# Substitutions in a minibinder directed at a CdiA-CT RNase A domain

The target was a bacterial CdiA-CT RNase A domain-containing protein from Streptomyces, represented by the sequence: MVGSHVVDKHVGKTDEQLEQQLRDRQIVRPNGIRPEAISSFENLADAQRYTQAALDEPSNQRKIGNWLAGNPGPNSSRSLLLTTNDTVGRSWDRGDTAARDVTKVWVVLRPNPGSTPPFVVLTSLPTDKTQHPLRTL

The starting design was a 75-residue minibinder: SAEERMRRYEEFNQKLIERLVAMLRAGKKLSKKEREELFEEFRREARANGRTVNREQFRSILDHAVYEAYFADDD

Co-folded model of the target and the binder:
């Protein structure tokens, strides 16, 4: 389900660890300093449960099916958003003085032909972002 | 050859992603007109290399560019 990247970056981080990552990682871009936020699920069970919920959501299932039907190449990815009524994790945004509870999950998939399912989870993280990535273009 | 056409198609896709990433990192957005023009360019290039593509494949290119431009740094 979730791989080592999600576990290493987005699972079990304390608020202090989230803030420290923002201090340690400062990449200057024309549109600001990145990362803009660092977030974490409380534990691995939540990461797996909420990632699976994002995959299982009916509109996300349609997006996955449509994406895979196009036989995507190795440079392809598919982003998914799950909105929940729960606190799914915590996020510390750059410039904030504290972390806050967030209620959404953002998942990015890569193709993995020959496996079942024929994709892998590249990343999964708690977020407050409300727009599908395509709408930001 | 089919091998050469595949290579050209993949190279075009990579360069398109790089263009989109650079644009997004500069704070630019695509208008609806610009996005349609880019889809037509993508479709035309794919066709020139023996491939038929649809909007979902184009959307996947855009999603990848957005991930790299906005979210990979946060990830």
């Amino acid at each position: 389900m979730v791989g080592s990247h999600v576990v290493d970056k987005h699972v079990g981080k304390t608020d202090e660890q989230l803030e420290q990552q923002l201090r340690d990682r400062q990449i200057v871009r024309p549109n600001g300093i990145r990362p803009e936020a660092i977030s974490s699920f409380e534990n691995l069970a939540d990461a797996q449960r909420y990632t699976q919920a994002a995959l299982d959501e009916p509109s996300n299932q349609r997006k996955i099916g449509n994406w895979l039907a196009g036989n995507p190449g190795p440079n392809s990815s598919r982003s998914l958003l799950l909105t929940t009524n729960d606190t799914v994790g915590r996020s510390w945004d750059r410039g904030d003085t504290a972390a806050r509870d967030v209620t959404k999950v953002w998942v990015v998939l890569r193709p993995n032909p020959g496996s079942t399912p024929p994709f892998v989870v590249l990343t999964s993280l708690p977020t407050d972002k409300t727009q599908h990535p395509l709408r930001t273009l | 050859s089919a091998e050469e056409r595949m290579r050209r198609y993949e190279e075009f896709n990579q360069k398109l992603i790089e263009r989109l990433v650079a644009m997004l990192r500069a704070g630019k957005k695509l208008s609806k007109k610009e996005r349609e023009e880019l889809f037509e360019e993508f479709r035309r290039e794919a066709r020139a290399n023996g491939r038929t593509v649809n909007r979902e494949q184009f959307r996947s290119i855009l999603d990848h560019a957005v991930y790299e431009a906005y979210f990979a740094d946060d990830d």

The site combined basic target residues (Arg29, Arg34, Arg78), a polar loop around Asn75, and hydrophobic side chains including Trp106, Val108, Leu122, Leu134 and Leu137. The binder met it mainly through helix 3, with support from helix 1. All structures and binding effects described here were computed rather than observed.

## Tyr67 to Pro

The interface after Tyr67 to Pro was predicted to be far less stable than that of the starting design. In helix 3, the tyrosine had rested against target Trp106, Val108 and Leu122, whereas the variant could not be placed reliably. Proline probably both removed this packing and distorted the helix. It was discarded.

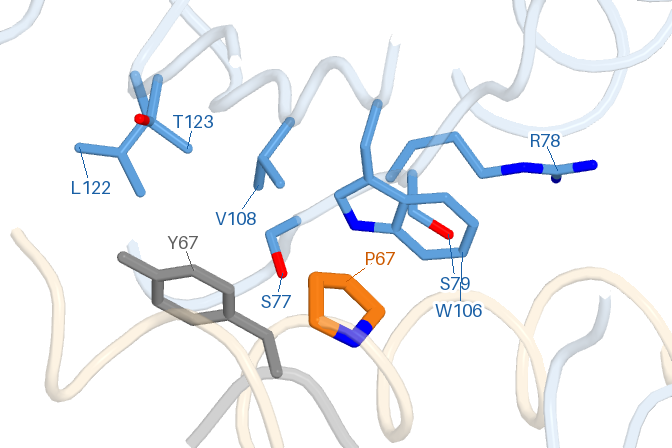
Tyr67 to Pro, with the old side chain in gray, the new one in orange, and target residues including Trp106, Val108 and Leu122 in blue. Only one of the repeated predictions is pictured each time, with dashes for its possible hydrogen bonds; only those that persist from model to model count as bonds in the text.

## Lys29 to Thr, Tyr67 to Met and Tyr70 to Gln

This variant was expected to bind less tightly than the working design and was set aside. Loop residue Lys29 had grazed the target's C-terminus, Tyr67 had covered the hydrophobic patch, and the Tyr70 backbone had hydrogen-bonded to target Arg34. No dependable binding geometry emerged. Losing the ring at position 67 was a plausible cause, but was not tested separately here.

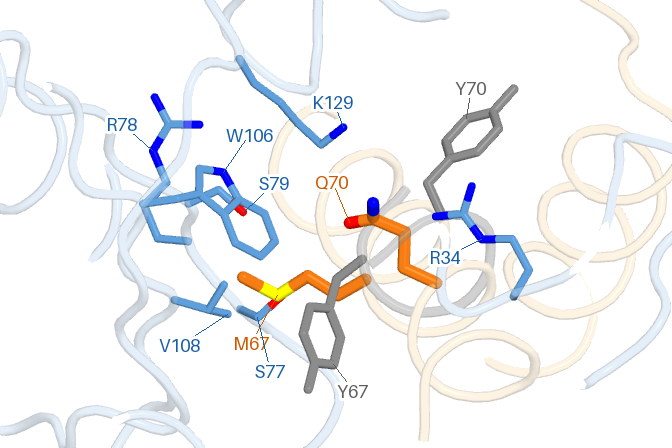
Tyr67 to Met and Tyr70 to Gln, superimposed on the earlier pose, near target Arg34, Trp106 and Val108.

## Lys29 to Leu

With Lys29 to Leu, predicted recognition of the target continued essentially unaltered. The lysine's marginal contact with target Thr136 and Leu137 disappeared, and leucine found no lasting partner, suggesting that this loop position contributed little. Lysine was retained.

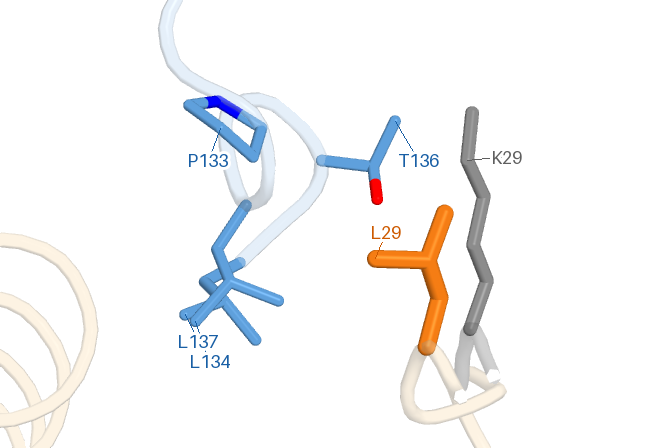
Lys29 to Leu beside target Thr136 and Leu137.

## Leu30 to Gly

The modelled interface after Leu30 to Gly was about as stable as before. This loop leucine had only brushed target Leu137, so little was lost with its side chain, although binder Leu24 shifted from target Leu137 to Leu134. The substitution was not adopted.

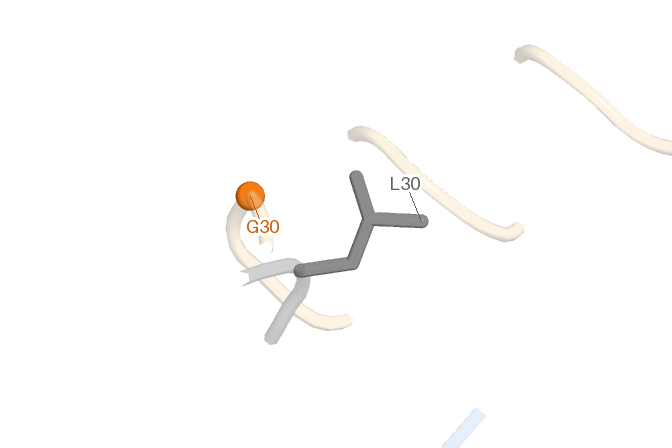
Leu30 to Gly, with no target residue near enough to be drawn.

## Arg25 to Gln

Taken alone, Arg25 to Gln was expected to leave binding about as tight as in the working design. Glutamine in helix 1 still lay against target Arg29, now without the pairing of positive charges. Any benefit may have been offset elsewhere, as binder Asp63 lost contact with target Leu134. Arginine remained.

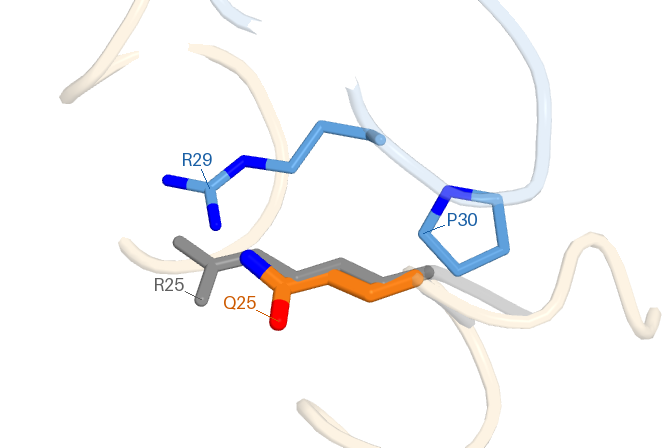
Arg25 to Gln beside target Arg29 and Pro30.

## Phe71 to Tyr

Predicted recognition improved with Phe71 to Tyr, and this variant became the working design. The helix 3 ring stayed against target Trp106 but left Pro133, and the added hydroxyl showed no hydrogen bond to the target. Binder Glu10 and Asn13 newly engaged target Asn75, so the benefit may have been indirect.

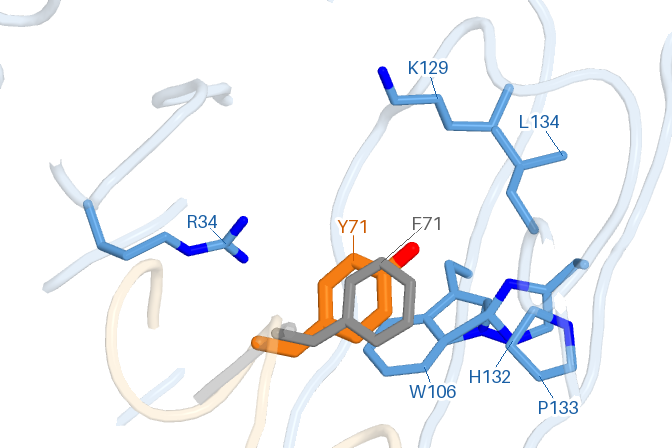
Phe71 to Tyr near target Trp106 and Pro133.

## Asp73 to Met

The interface after Asp73 to Met was computed to be less stable, so aspartate was kept. Near the end of helix 3, it had formed a salt bridge with target Arg29, a backbone hydrogen bond to target Arg25, and contacts with Ile27 and Arg34. Methionine preserved only the Ile27 contact, suggesting that this arginine-rich surface favored a carboxylate.

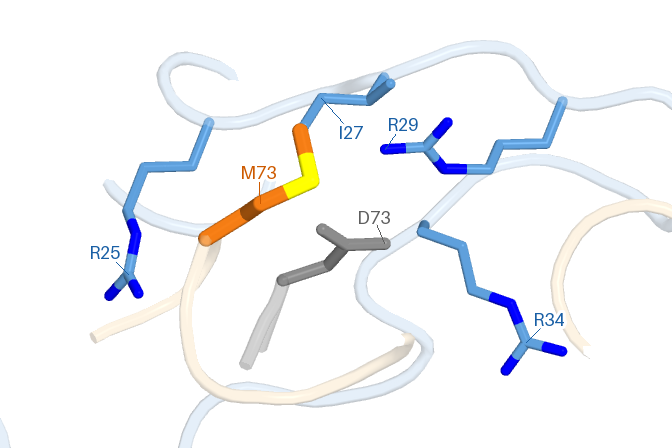
Asp73 to Met among target Arg25, Ile27, Arg29 and Arg34.

## Asp63 to Glu

Taken alone, the Asp63 to Glu variant was predicted to bind far more tightly than the working design, which it replaced. Both acids, midway along helix 3, formed a salt bridge with target Arg78 and a hydrogen bond to the Ser79 backbone, but glutamate also reached Leu134. Its extra methylene probably allowed polar bonding and packing together. The neighboring binder His64 also gained contacts with target Ser77 and Arg110.

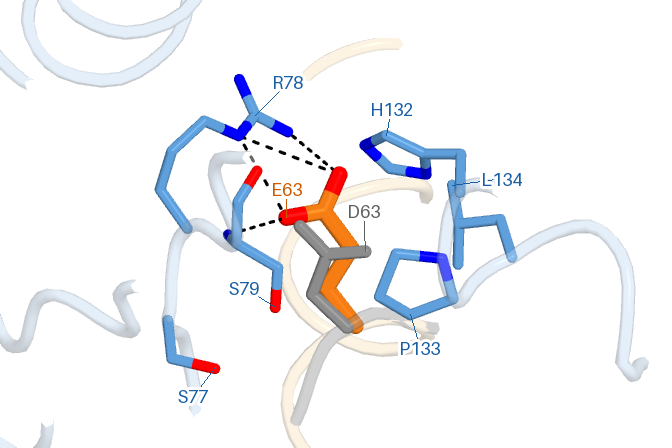
Asp63 to Glu beside target Arg78, Ser79 and Leu134.

## Glu63 to Lys

Predicted recognition deteriorated sharply with Glu63 to Lys. A positive charge now sat beside target Arg78, and the salt bridge and the contacts with Ser79 and Leu134 were gone. Repulsion had probably replaced attraction, and binder Glu10 and Asn13 also released target Asn75. Glutamate was retained.

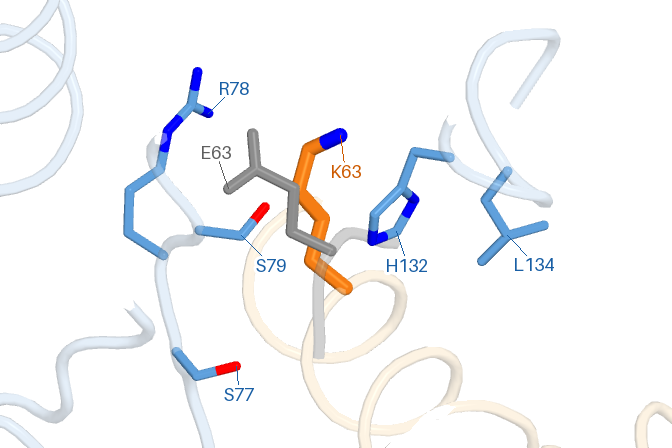
Glu63 to Lys beside target Arg78, Ser79 and Leu134.

## Ile17 to Leu, Glu63 to Ile and Asp74 to Gln

The modelled interface after these substitutions was far less stable, and none was kept. Leu17 preserved the helix 1 contact with target Asn75. Ile63 lay against target Ser77, Arg78 and Ser79 without polar bonds, while Gln74 gave up the aspartate's salt bridge with target Arg34. Removing the acids probably caused the decline, although their individual shares were unresolved.

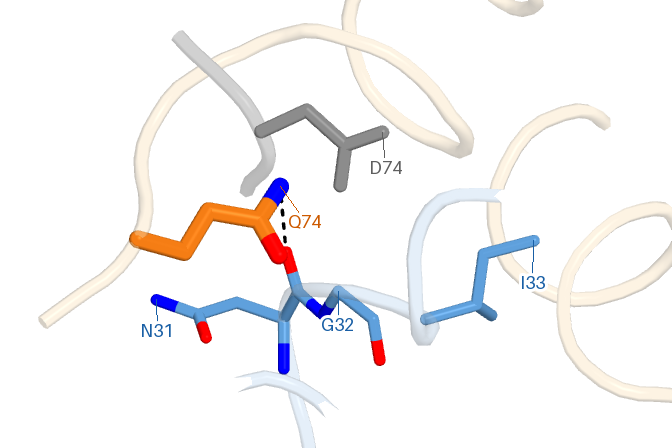
Asp74 to Gln, with the old binder superimposed on the new pose, near target Asn31, Gly32 and Ile33.

## Tyr70 to Leu

The Tyr70 to Leu variant was expected to bind about as tightly as the working design. Leucine lost the tyrosine's packing against target Arg34 but kept the hydrogen bond to it, which came from the binder backbone and needed no ring. Tyrosine stayed.

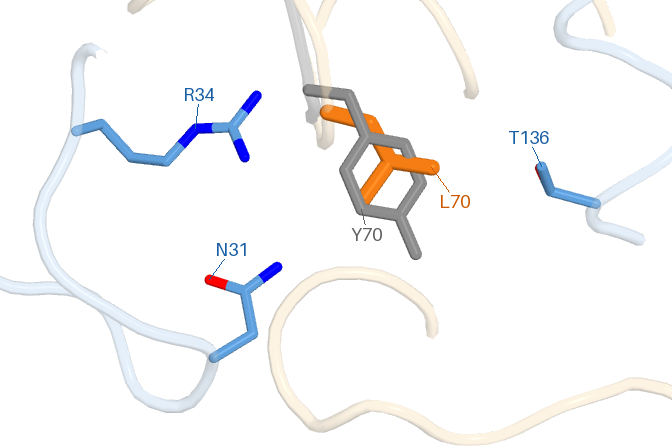
Tyr70 to Leu near target Asn31, Arg34 and Thr136.

## Met6 to Arg, Glu56 to Asp and Ile61 to Val

Predicted recognition improved with these substitutions, and all were carried forward. In helix 1, Arg6 lightly touched the target loop from Asn71 to Gly73, which methionine had not engaged. In helix 3, Asp56 kept the salt bridge with target Arg78 but left Asn66, and Val61, like isoleucine, only skimmed target Asn75. Binder Ser60 regained a hydrogen bond to target Ser76, while other contacts were lost. These mixed changes did not clearly explain the gain or single out one substitution.

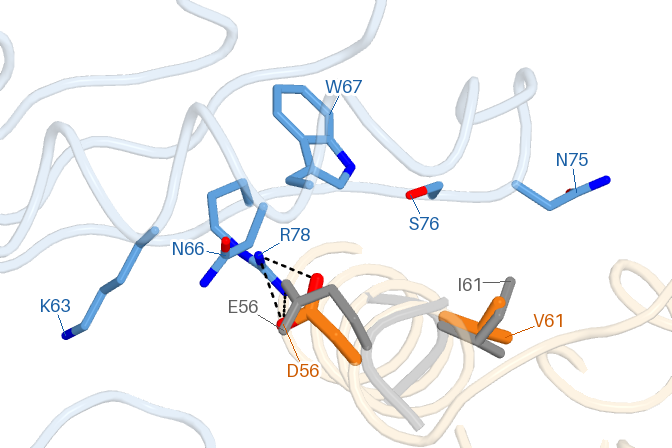
Glu56 to Asp and Ile61 to Val near target Asn66, Asn75 and Arg78.

## Glu10 to Asp, Leu24 to Phe and Glu36 to Asp

The computed interface after these substitutions was about as stable as before, and the working design stood. Asp10 kept its backbone hydrogen bond to target Asn75 but lost that of the side chain. Phe24 exchanged packing against target Leu137 for a backbone hydrogen bond to Asn31, and position 36 in helix 2 remained without a regular partner. Small gains and losses may have cancelled.

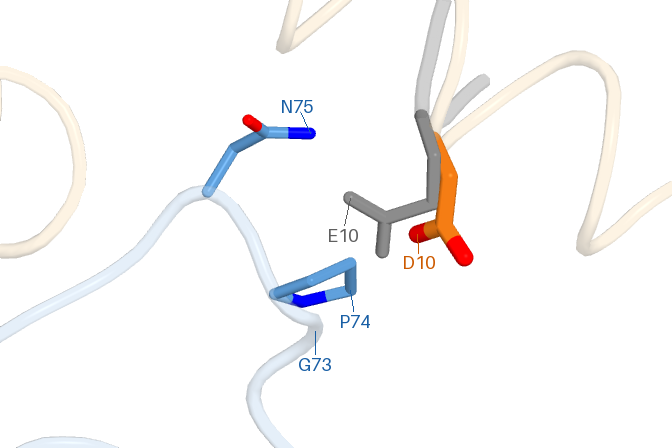
Glu10 to Asp beside target Gly73, Pro74 and Asn75.

## Lys29 to Tyr

Taken alone, Lys29 to Tyr gave predicted binding comparable to that of the working design and was not adopted. Lysine had by then settled against target Leu137, whereas tyrosine made no persistent contact. As with leucine, that interaction appeared dispensable.

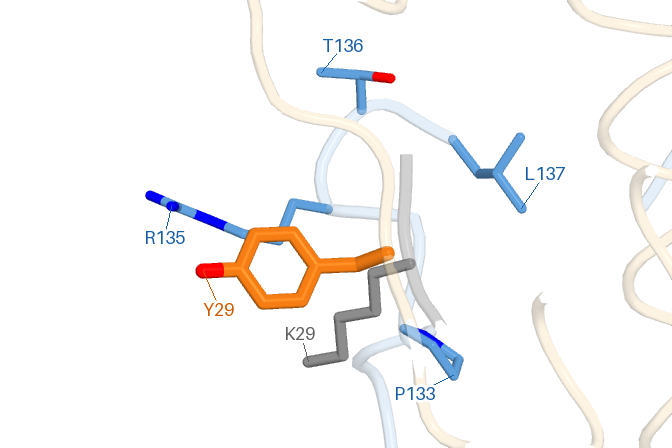
Lys29 to Tyr near target Thr136 and Leu137.

## Tyr70 to Gln

Modelled recognition was essentially unchanged by Tyr70 to Gln, and tyrosine was again retained. Packing against target Arg34 gave way to a backbone hydrogen bond with the same residue. This tolerance suggested that Tyr67 to Met had been the costly part of the earlier variant containing Gln70, although the surrounding sequence had since changed.

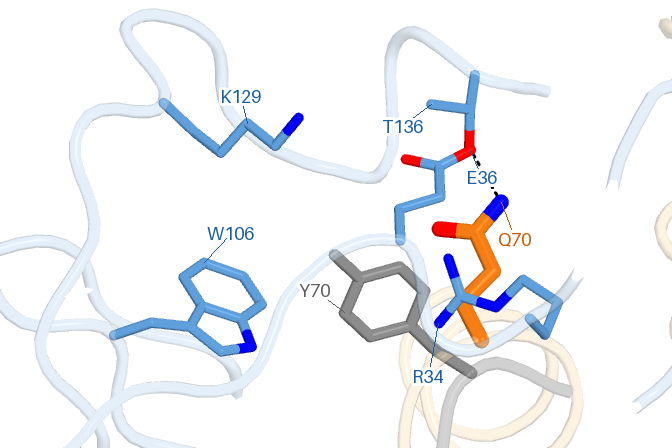
Tyr70 to Gln near target Arg34, Glu36 and Trp106.

## Glu10 to Phe, Gln57 to Glu and Glu63 to Asp

The interface after these substitutions was predicted to be far less stable, and the variant was rejected. Phe10 lay against target Gly73 and Pro74 but lost the hydrogen bonds to Asn75, and Glu57 no longer bonded to the backbone of target Gly70. Asp63 touched only target Leu134. Because aspartate there had previously paired with target Arg78, the accompanying substitutions may have contributed to breaking that salt bridge.

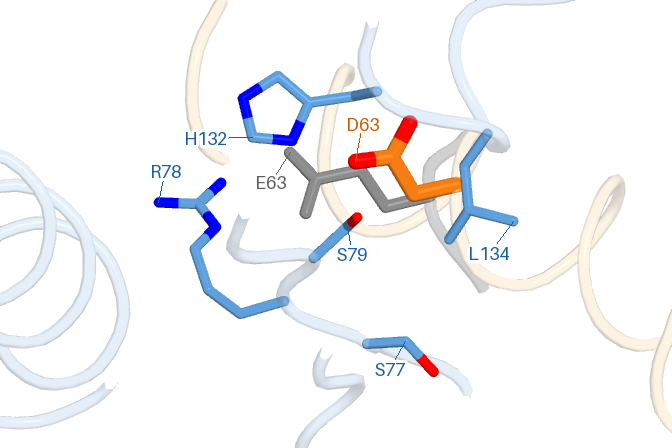
Glu63 to Asp beside target Arg78, Ser79 and Leu134.

## The final design and the preferences of the site

The best design carried Met6 to Arg, Glu56 to Asp, Ile61 to Val, Asp63 to Glu and Phe71 to Tyr. Its interface was modelled with confidence, and its predicted binding far exceeded that of the starting design.

Its sequence was: SAEERRRRYEEFNQKLIERLVAMLRAGKKLSKKEREELFEEFRREARANGRTVNRDQFRSVLEHAVYEAYYADDD

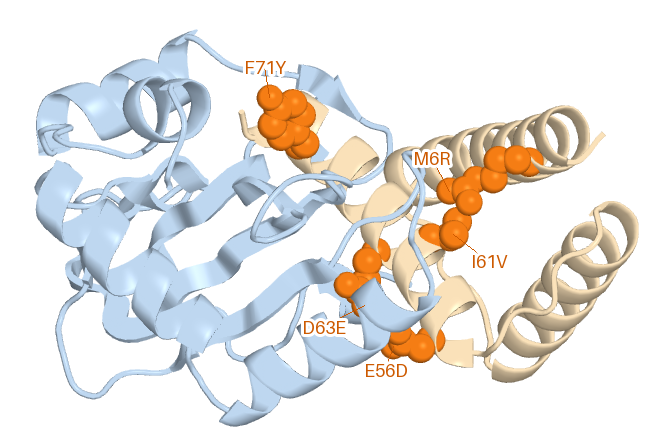
The final complex, with the target in pale blue, the binder in pale orange, and side chains differing from the start as orange spheres.

The predictions favored a helix 3 that presented acids to the target's arginines. The clearest preference was for glutamate at binder position 63, long enough to engage target Arg78, Ser79 and Leu134 together. Binder Asp73 paired with target Arg29, and either acid at position 56 could pair with target Arg78. Tyrosine was favored at binder position 67, against the hydrophobic patch, and at 71, for less certain reasons. Hydrogen-bonding side chains at positions 10 and 57 and an acid at 74 also appeared useful, though only on the evidence of combined substitutions.

Binder positions 25, 29, 30 and 70 tolerated the single substitutions tried without clear benefit. The predictions argued against proline at 67 and probably against losing its ring at all, against a hydrophobic replacement for Asp73, and against a shorter, uncharged or positive side chain at 63.